The starting design is a nanobody that sits against a mostly helical face of a recombinase family protein from Peribacillus.

Target: MLIKTVAIYNRISRDNNESEDVLLNHRTITKRLCESKSYKYKLYEEIESGGKFEERKVLLQLLKDIAQGLYDGLVVVELSRIARDNLYSQMIAKVLEENDVPIITPSRIFNLNDESDRFMFDVSLTFI

Starting nanobody: EVQLVESGGGLVQAGGSLRLSCVASGITLKDLLLAWYRQPPGNERDWVATIFLTVPLYADSVKGRFTVSRDNAKNTLYLQMNSLEPEDTATYYCWDQINQIWGQGTLVTVSS

Its CDR2 loop lies across target Leu60, Leu63, Lys64, Leu87, Gln90, Met91 and Lys94, flanked by CDR1 and CDR3. Numbering is sequential along each chain, not by an antibody scheme. All structures and binding effects here are computed, not measured. Each trial alters the parent sequence, the best design so far; substituted residues are the binder's, and those they touch are the target's.

Q: Leu33 packs on Tyr88 and Met91, Leu57 on Leu87, Gln90, Met91 and Lys94, and Ile98 on Leu60. What does p.Leu33Thr/p.Leu57His/p.Ile98Tyr do?

A: It brings a large predicted loss, with no reliable pose. More polar side chains may suit this greasy surface poorly.

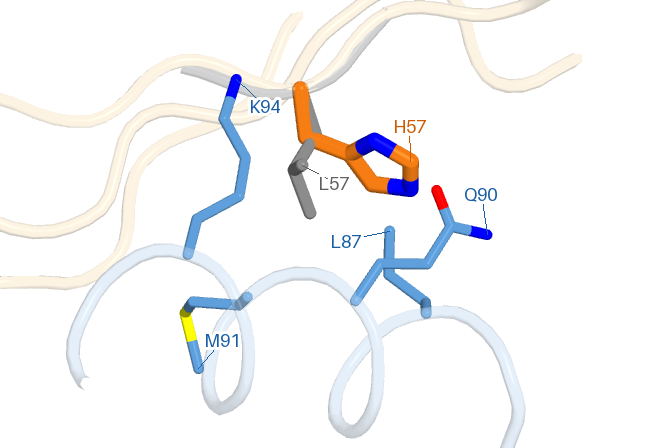
p.Leu57His on the parent's pose near target Leu87 and Met91, with the old side chain gray, the new orange and target residues blue. These views use one predicted model apiece and draw its polar contacts as dashes; a bond that most other predictions lack is treated as absent in the text.

Q: Gln100 in CDR3 only grazes Glu54. How does p.Gln100Met fare?

A: The predicted loss is large and the placement uncertain. So marginal a contact does not explain this.

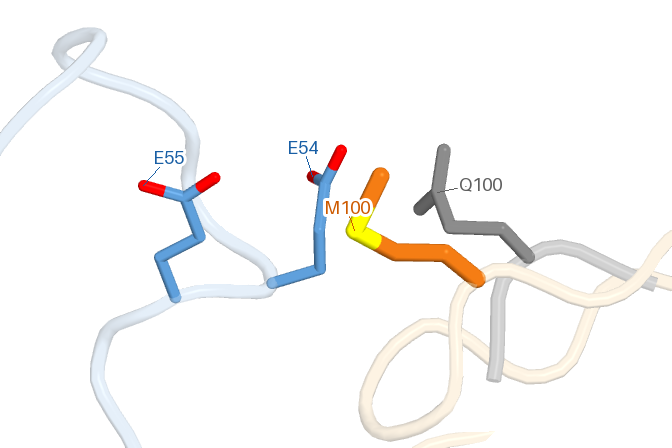
p.Gln100Met beside target Glu54 and Glu55.

Q: Phe52 rests on Leu60, Leu63, Lys64 and Met91, and Leu53 on Lys64. What follows from p.Phe52Lys/p.Leu53Val?

A: A large predicted loss follows, without a dependable pose. Burying a charge among hydrophobic residues is a plausible cost.

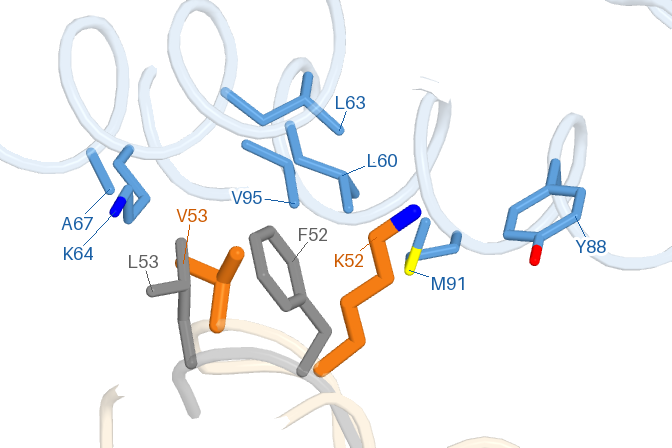
p.Phe52Lys/p.Leu53Val on the parent's pose near target Leu60 and Lys64.

Q: Gln97 touches Glu54 and hydrogen-bonds to Tyr88. What if it changes along with Phe52, in p.Phe52Ile/p.Gln97Asn?

A: No convincing pose emerges, a large predicted loss. Both replacements are smaller and may fall short of their partners.

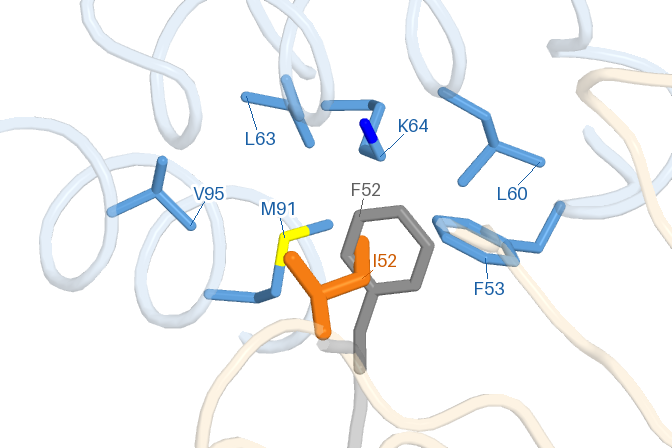
p.Phe52Ile near target Leu60 and Met91.

Q: Phe52 and Leu57 both touch Met91. What comes of exchanging them, p.Phe52Leu/p.Leu57Phe?

A: The swap gives a large predicted loss and no settled pose. Composition is unchanged, so shape at each site probably matters.

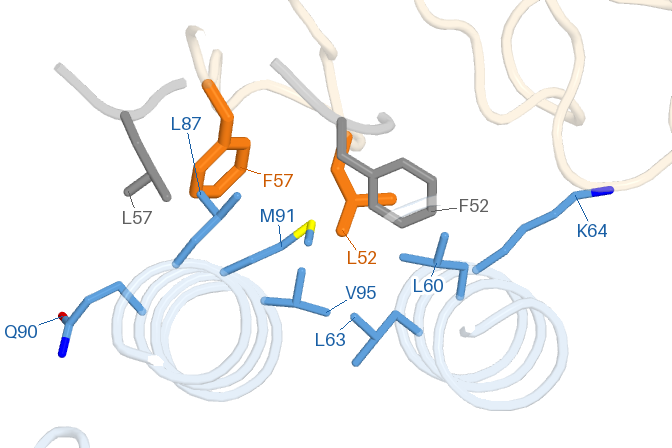
p.Phe52Leu/p.Leu57Phe around target Leu60, Leu87 and Met91.

Q: Leu33 and Gln97 both contact Tyr88, while Gln100 skims Glu54. What about p.Leu33Ala/p.Gln97Met/p.Gln100Met?

A: This is a predicted gain and becomes the parent sequence. The pose shifts: Ala33 has no steady contact, Met97 packs on Leu60, Leu87, Tyr88 and Met91, and Met100 on Glu54 and Glu55. Binder Tyr37 and Arg45 reach target Phe53, while binder Asp31 leaves Lys64. Met97 may supply useful hydrophobic packing, though it is not tested alone. Met100 fared badly by itself, so context seems to matter.

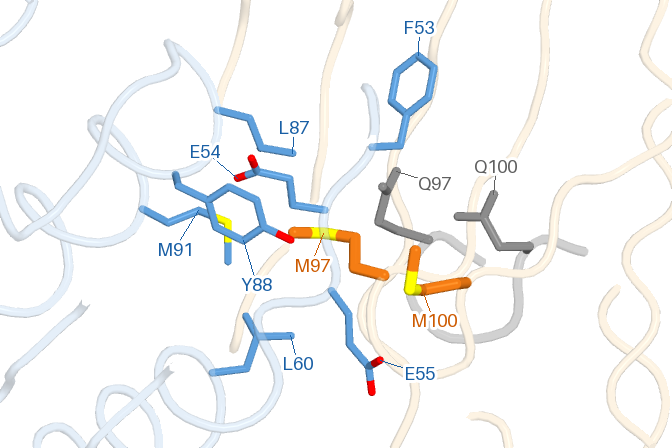
p.Gln97Met/p.Gln100Met among target Glu54, Leu87 and Tyr88.

Q: Phe52 now touches Leu60, Leu63, Met91 and Val95, Leu53 touches Lys64, and Val55 touches Lys94. How does p.Phe52Leu/p.Leu53Lys/p.Val55Leu compare?

A: It shows a large predicted loss and cannot be placed reliably. Removing the ring, or setting lysine beside target Lys64, could be responsible.

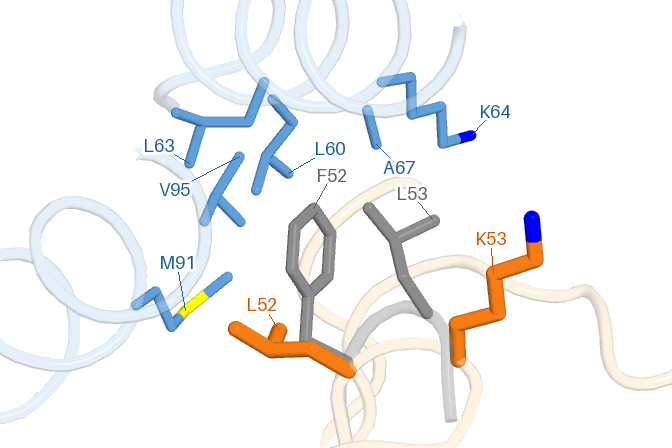
p.Phe52Leu/p.Leu53Lys on the parent's pose near target Leu60 and Lys64.

Q: With Phe52 and Leu53 making those same contacts, what does p.Phe52Val/p.Leu53Gln do?

A: The model finds no trustworthy pose, and the predicted loss is large. Valine probably underfills the ring's space, although glutamine may contribute.

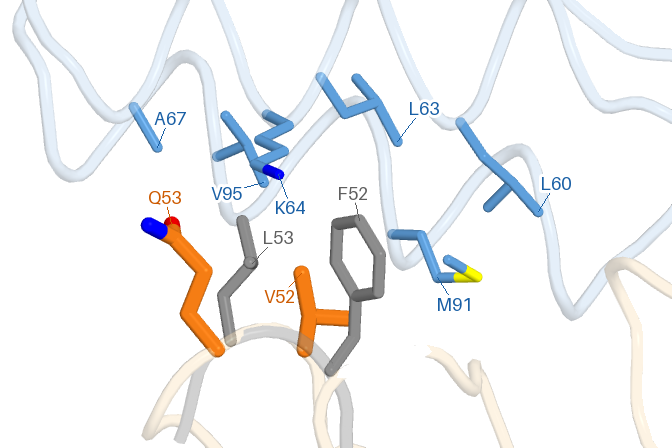
p.Phe52Val/p.Leu53Gln near target Leu63, Lys64 and Met91.

Q: Pro56 in CDR2 has no steady contact in this parent. What is the effect of p.Pro56Thr?

A: It yields a predicted gain and is carried forward. Thr56 also lacks a steady contact, but binder Ala33 meets Leu60, Thr50 meets Met91, and Thr54 hydrogen-bonds to Glu98, while some framework contacts lapse. Removing proline's backbone constraint may let the loop settle differently.

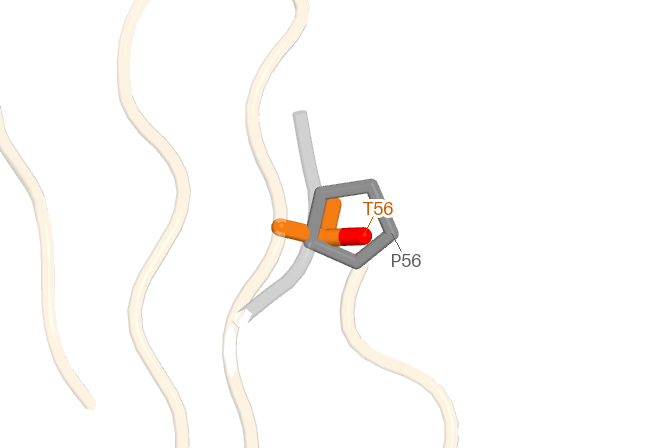
p.Pro56Thr, with no target residue close enough to draw.

Q: Ala33 in CDR1 now packs on Leu60. What happens with p.Ala33Tyr?

A: The result is a predicted loss. Tyr33 still touches Leu60, and binder Asp46 gains a salt bridge to Lys52, but binder Thr50 leaves Met91 and Ile98 leaves Lys57. The bulky ring may nudge neighbouring loops out of place.

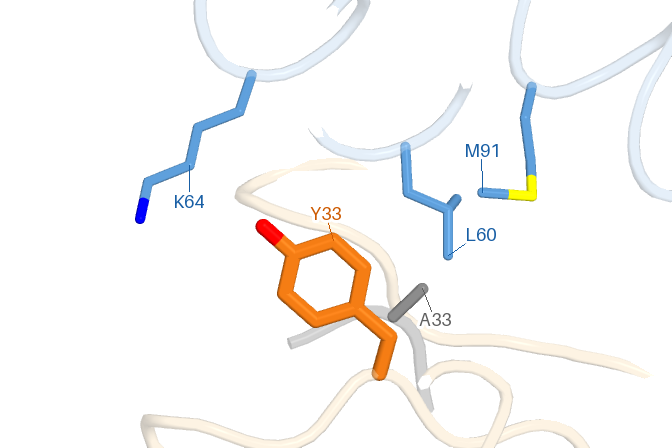
p.Ala33Tyr near target Leu60, Lys64 and Met91.

Q: Leu53 lies against Lys64. How does p.Leu53Phe fare?

A: A loss is predicted. The new ring packs on Ala67 instead, while binder Phe52 picks up Lys64. Flexible leucine may fit along the lysine's carbon chain better.

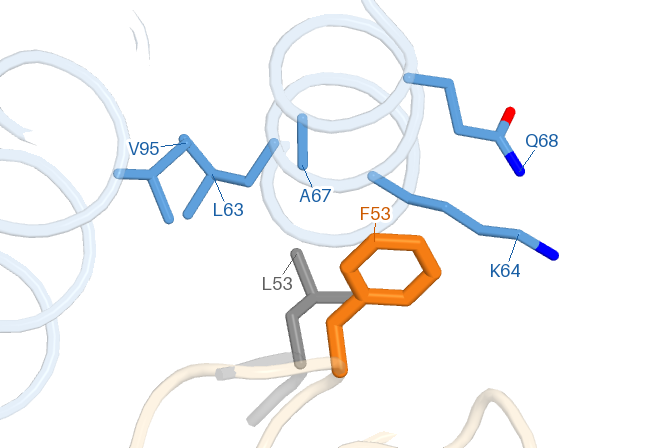
p.Leu53Phe near target Lys64 and Ala67.

Q: Leu57 packs on Gln90, Met91 and Lys94. What does p.Leu57Asp bring?

A: It brings a large predicted loss, leaving the pose in doubt. Despite the nearby positive charge of target Lys94, the site apparently needs nonpolar packing, which a short, charged side chain cannot provide.

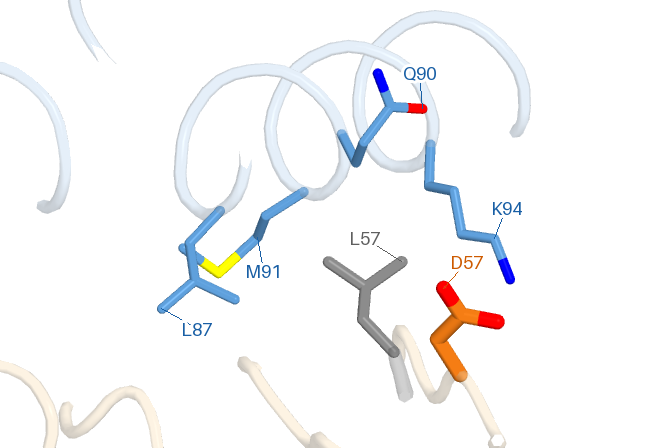
p.Leu57Asp facing target Gln90, Met91 and Lys94.

Q: Val55 touches Lys94 and Val95, Trp95 touches Phe53, and Asn99 brushes Lys57. What about p.Val55Met/p.Trp95Ile/p.Asn99Glu?

A: Together they give a predicted loss. Met55 keeps the same partners, Ile95 has no steady one, and Glu99 forms a salt bridge with Lys57. Binder Glu44 loses its bridge to Lys52 and Thr54 its hydrogen bond to Glu98, which may outweigh the new pairing.

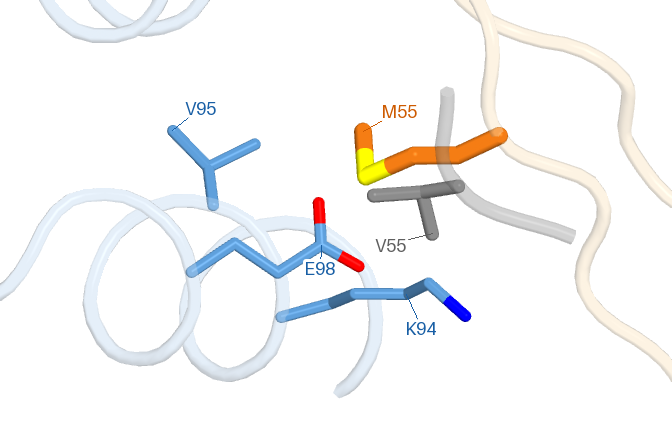
p.Val55Met beside target Lys94, Val95 and Glu98.

Q: Met97 packs on Leu87 and Tyr88. What follows from p.Met97Lys?

A: The predicted loss is large. Lys97 only skims Glu55 and Tyr88, and binder Thr50 and Ile98 lose contacts too. The side chains are similar in length, so the charge probably keeps lysine out of this hydrophobic patch.

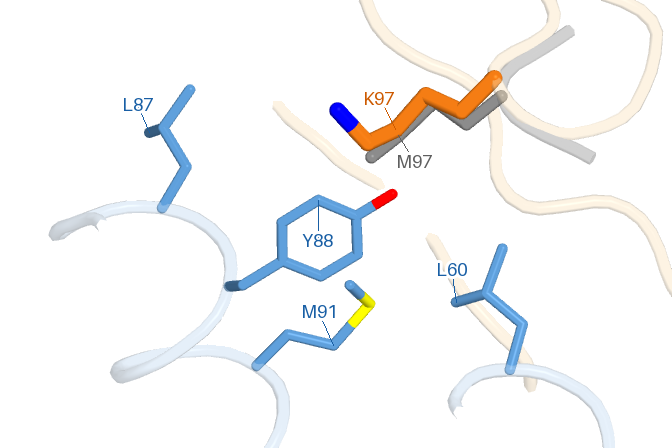
p.Met97Lys near target Leu87 and Tyr88.

Q: Ile98 rests on Lys57 and Leu60. How does p.Ile98Thr compare?

A: It makes a predicted gain and joins the parent sequence. Thr98 only lightly touches Glu55, Lys57 and Leu60. A smaller, polar residue may suit this charged edge, though the contacts alone do not explain the gain.

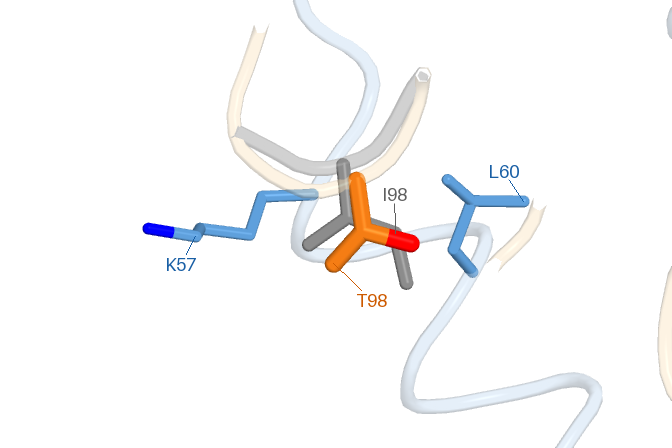
p.Ile98Thr beside target Lys57 and Leu60.

Q: Thr50 now packs on Leu87. What does p.Thr50Val do?

A: Predicted binding is essentially unchanged, so threonine stays. Val50 touches both Leu87 and Met91, and framework contacts appear, to no clear benefit. The similar shapes may make the two interchangeable.

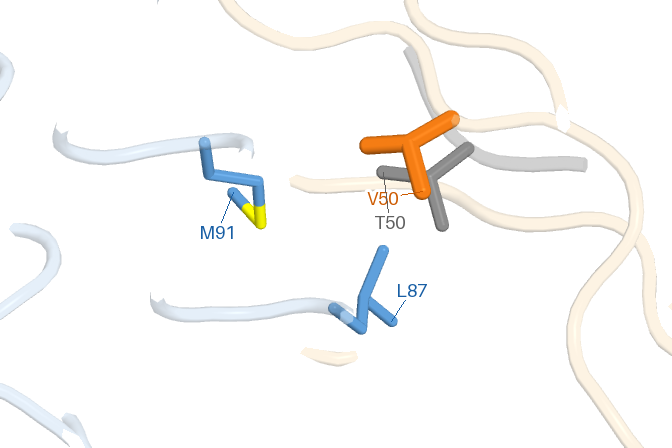
p.Thr50Val beside target Leu87 and Met91.

Q: Phe52 packs on Leu60, Leu63, Lys64 and Met91, and Asn99 grazes Lys57. What comes of p.Phe52Trp/p.Asn99Trp?

A: The pair produces a large predicted loss. Trp52 keeps those partners and Trp99 packs on Lys57, but binder Asp31, which had regained Lys64, loses it. Either bulky ring could be straining the fit.

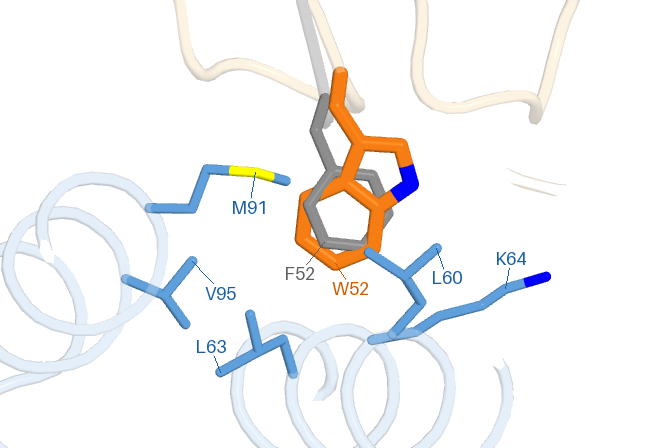
p.Phe52Trp among target Leu60, Leu63, Lys64 and Met91.

Q: Phe52 holds those same contacts, and Trp95 rests on Phe53. What is the effect of p.Phe52Tyr/p.Trp95Leu?

A: A gain is predicted, and both are kept. Tyr52 packs on Leu60 and Met91 and hydrogen-bonds to the Leu60 backbone, while Leu95 has no steady contact. Binder Leu53 gains Leu63, and Asn99 hydrogen-bonds to Lys57. Tyrosine plausibly preserves the ring's fit while adding a polar anchor, but its share is not isolated.

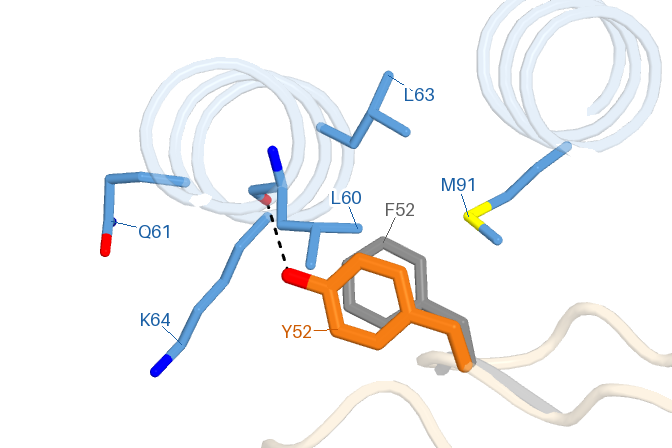
p.Phe52Tyr near target Leu60 and Met91.

That design is the overall best, a large predicted gain over the start with a confidently modelled interface. It carries p.Leu33Ala/p.Phe52Tyr/p.Pro56Thr/p.Trp95Leu/p.Gln97Met/p.Ile98Thr/p.Gln100Met.

Final nanobody: EVQLVESGGGLVQAGGSLRLSCVASGITLKDLALAWYRQPPGNERDWVATIYLTVTLYADSVKGRFTVSRDNAKNTLYLQMNSLEPEDTATYYCLDMTNMIWGQGTLVTVSS

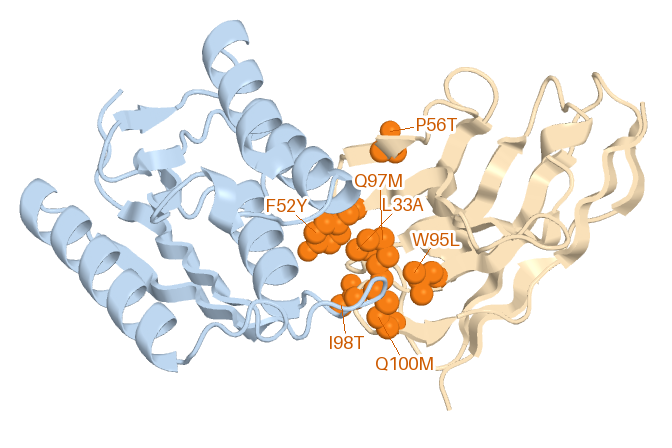
The final complex, with the target pale blue, the binder pale orange and side chains that differ from the start as orange spheres.

The predictions favor a binder that covers the hydrophobic patch of target Leu60, Leu87, Tyr88 and Met91 with a tyrosine or phenylalanine ring at 52, leucine at 57 and methionine at 97. Around these, they favor leucine at 53, small alanine at 33, and threonine at 56 and 98. Polar contacts line the rim, pairing binder Asp31, Thr54 and Asn99 with target Lys64, Glu98 and Lys57 respectively, while binder Tyr37, Met100 and Trp102 cover target Phe53.

They argue against charge at 57 or 97 and bulky rings at 33 or 53. Non-aromatic residues and tryptophan at 52 also look unfavorable, although each is tried only alongside other substitutions.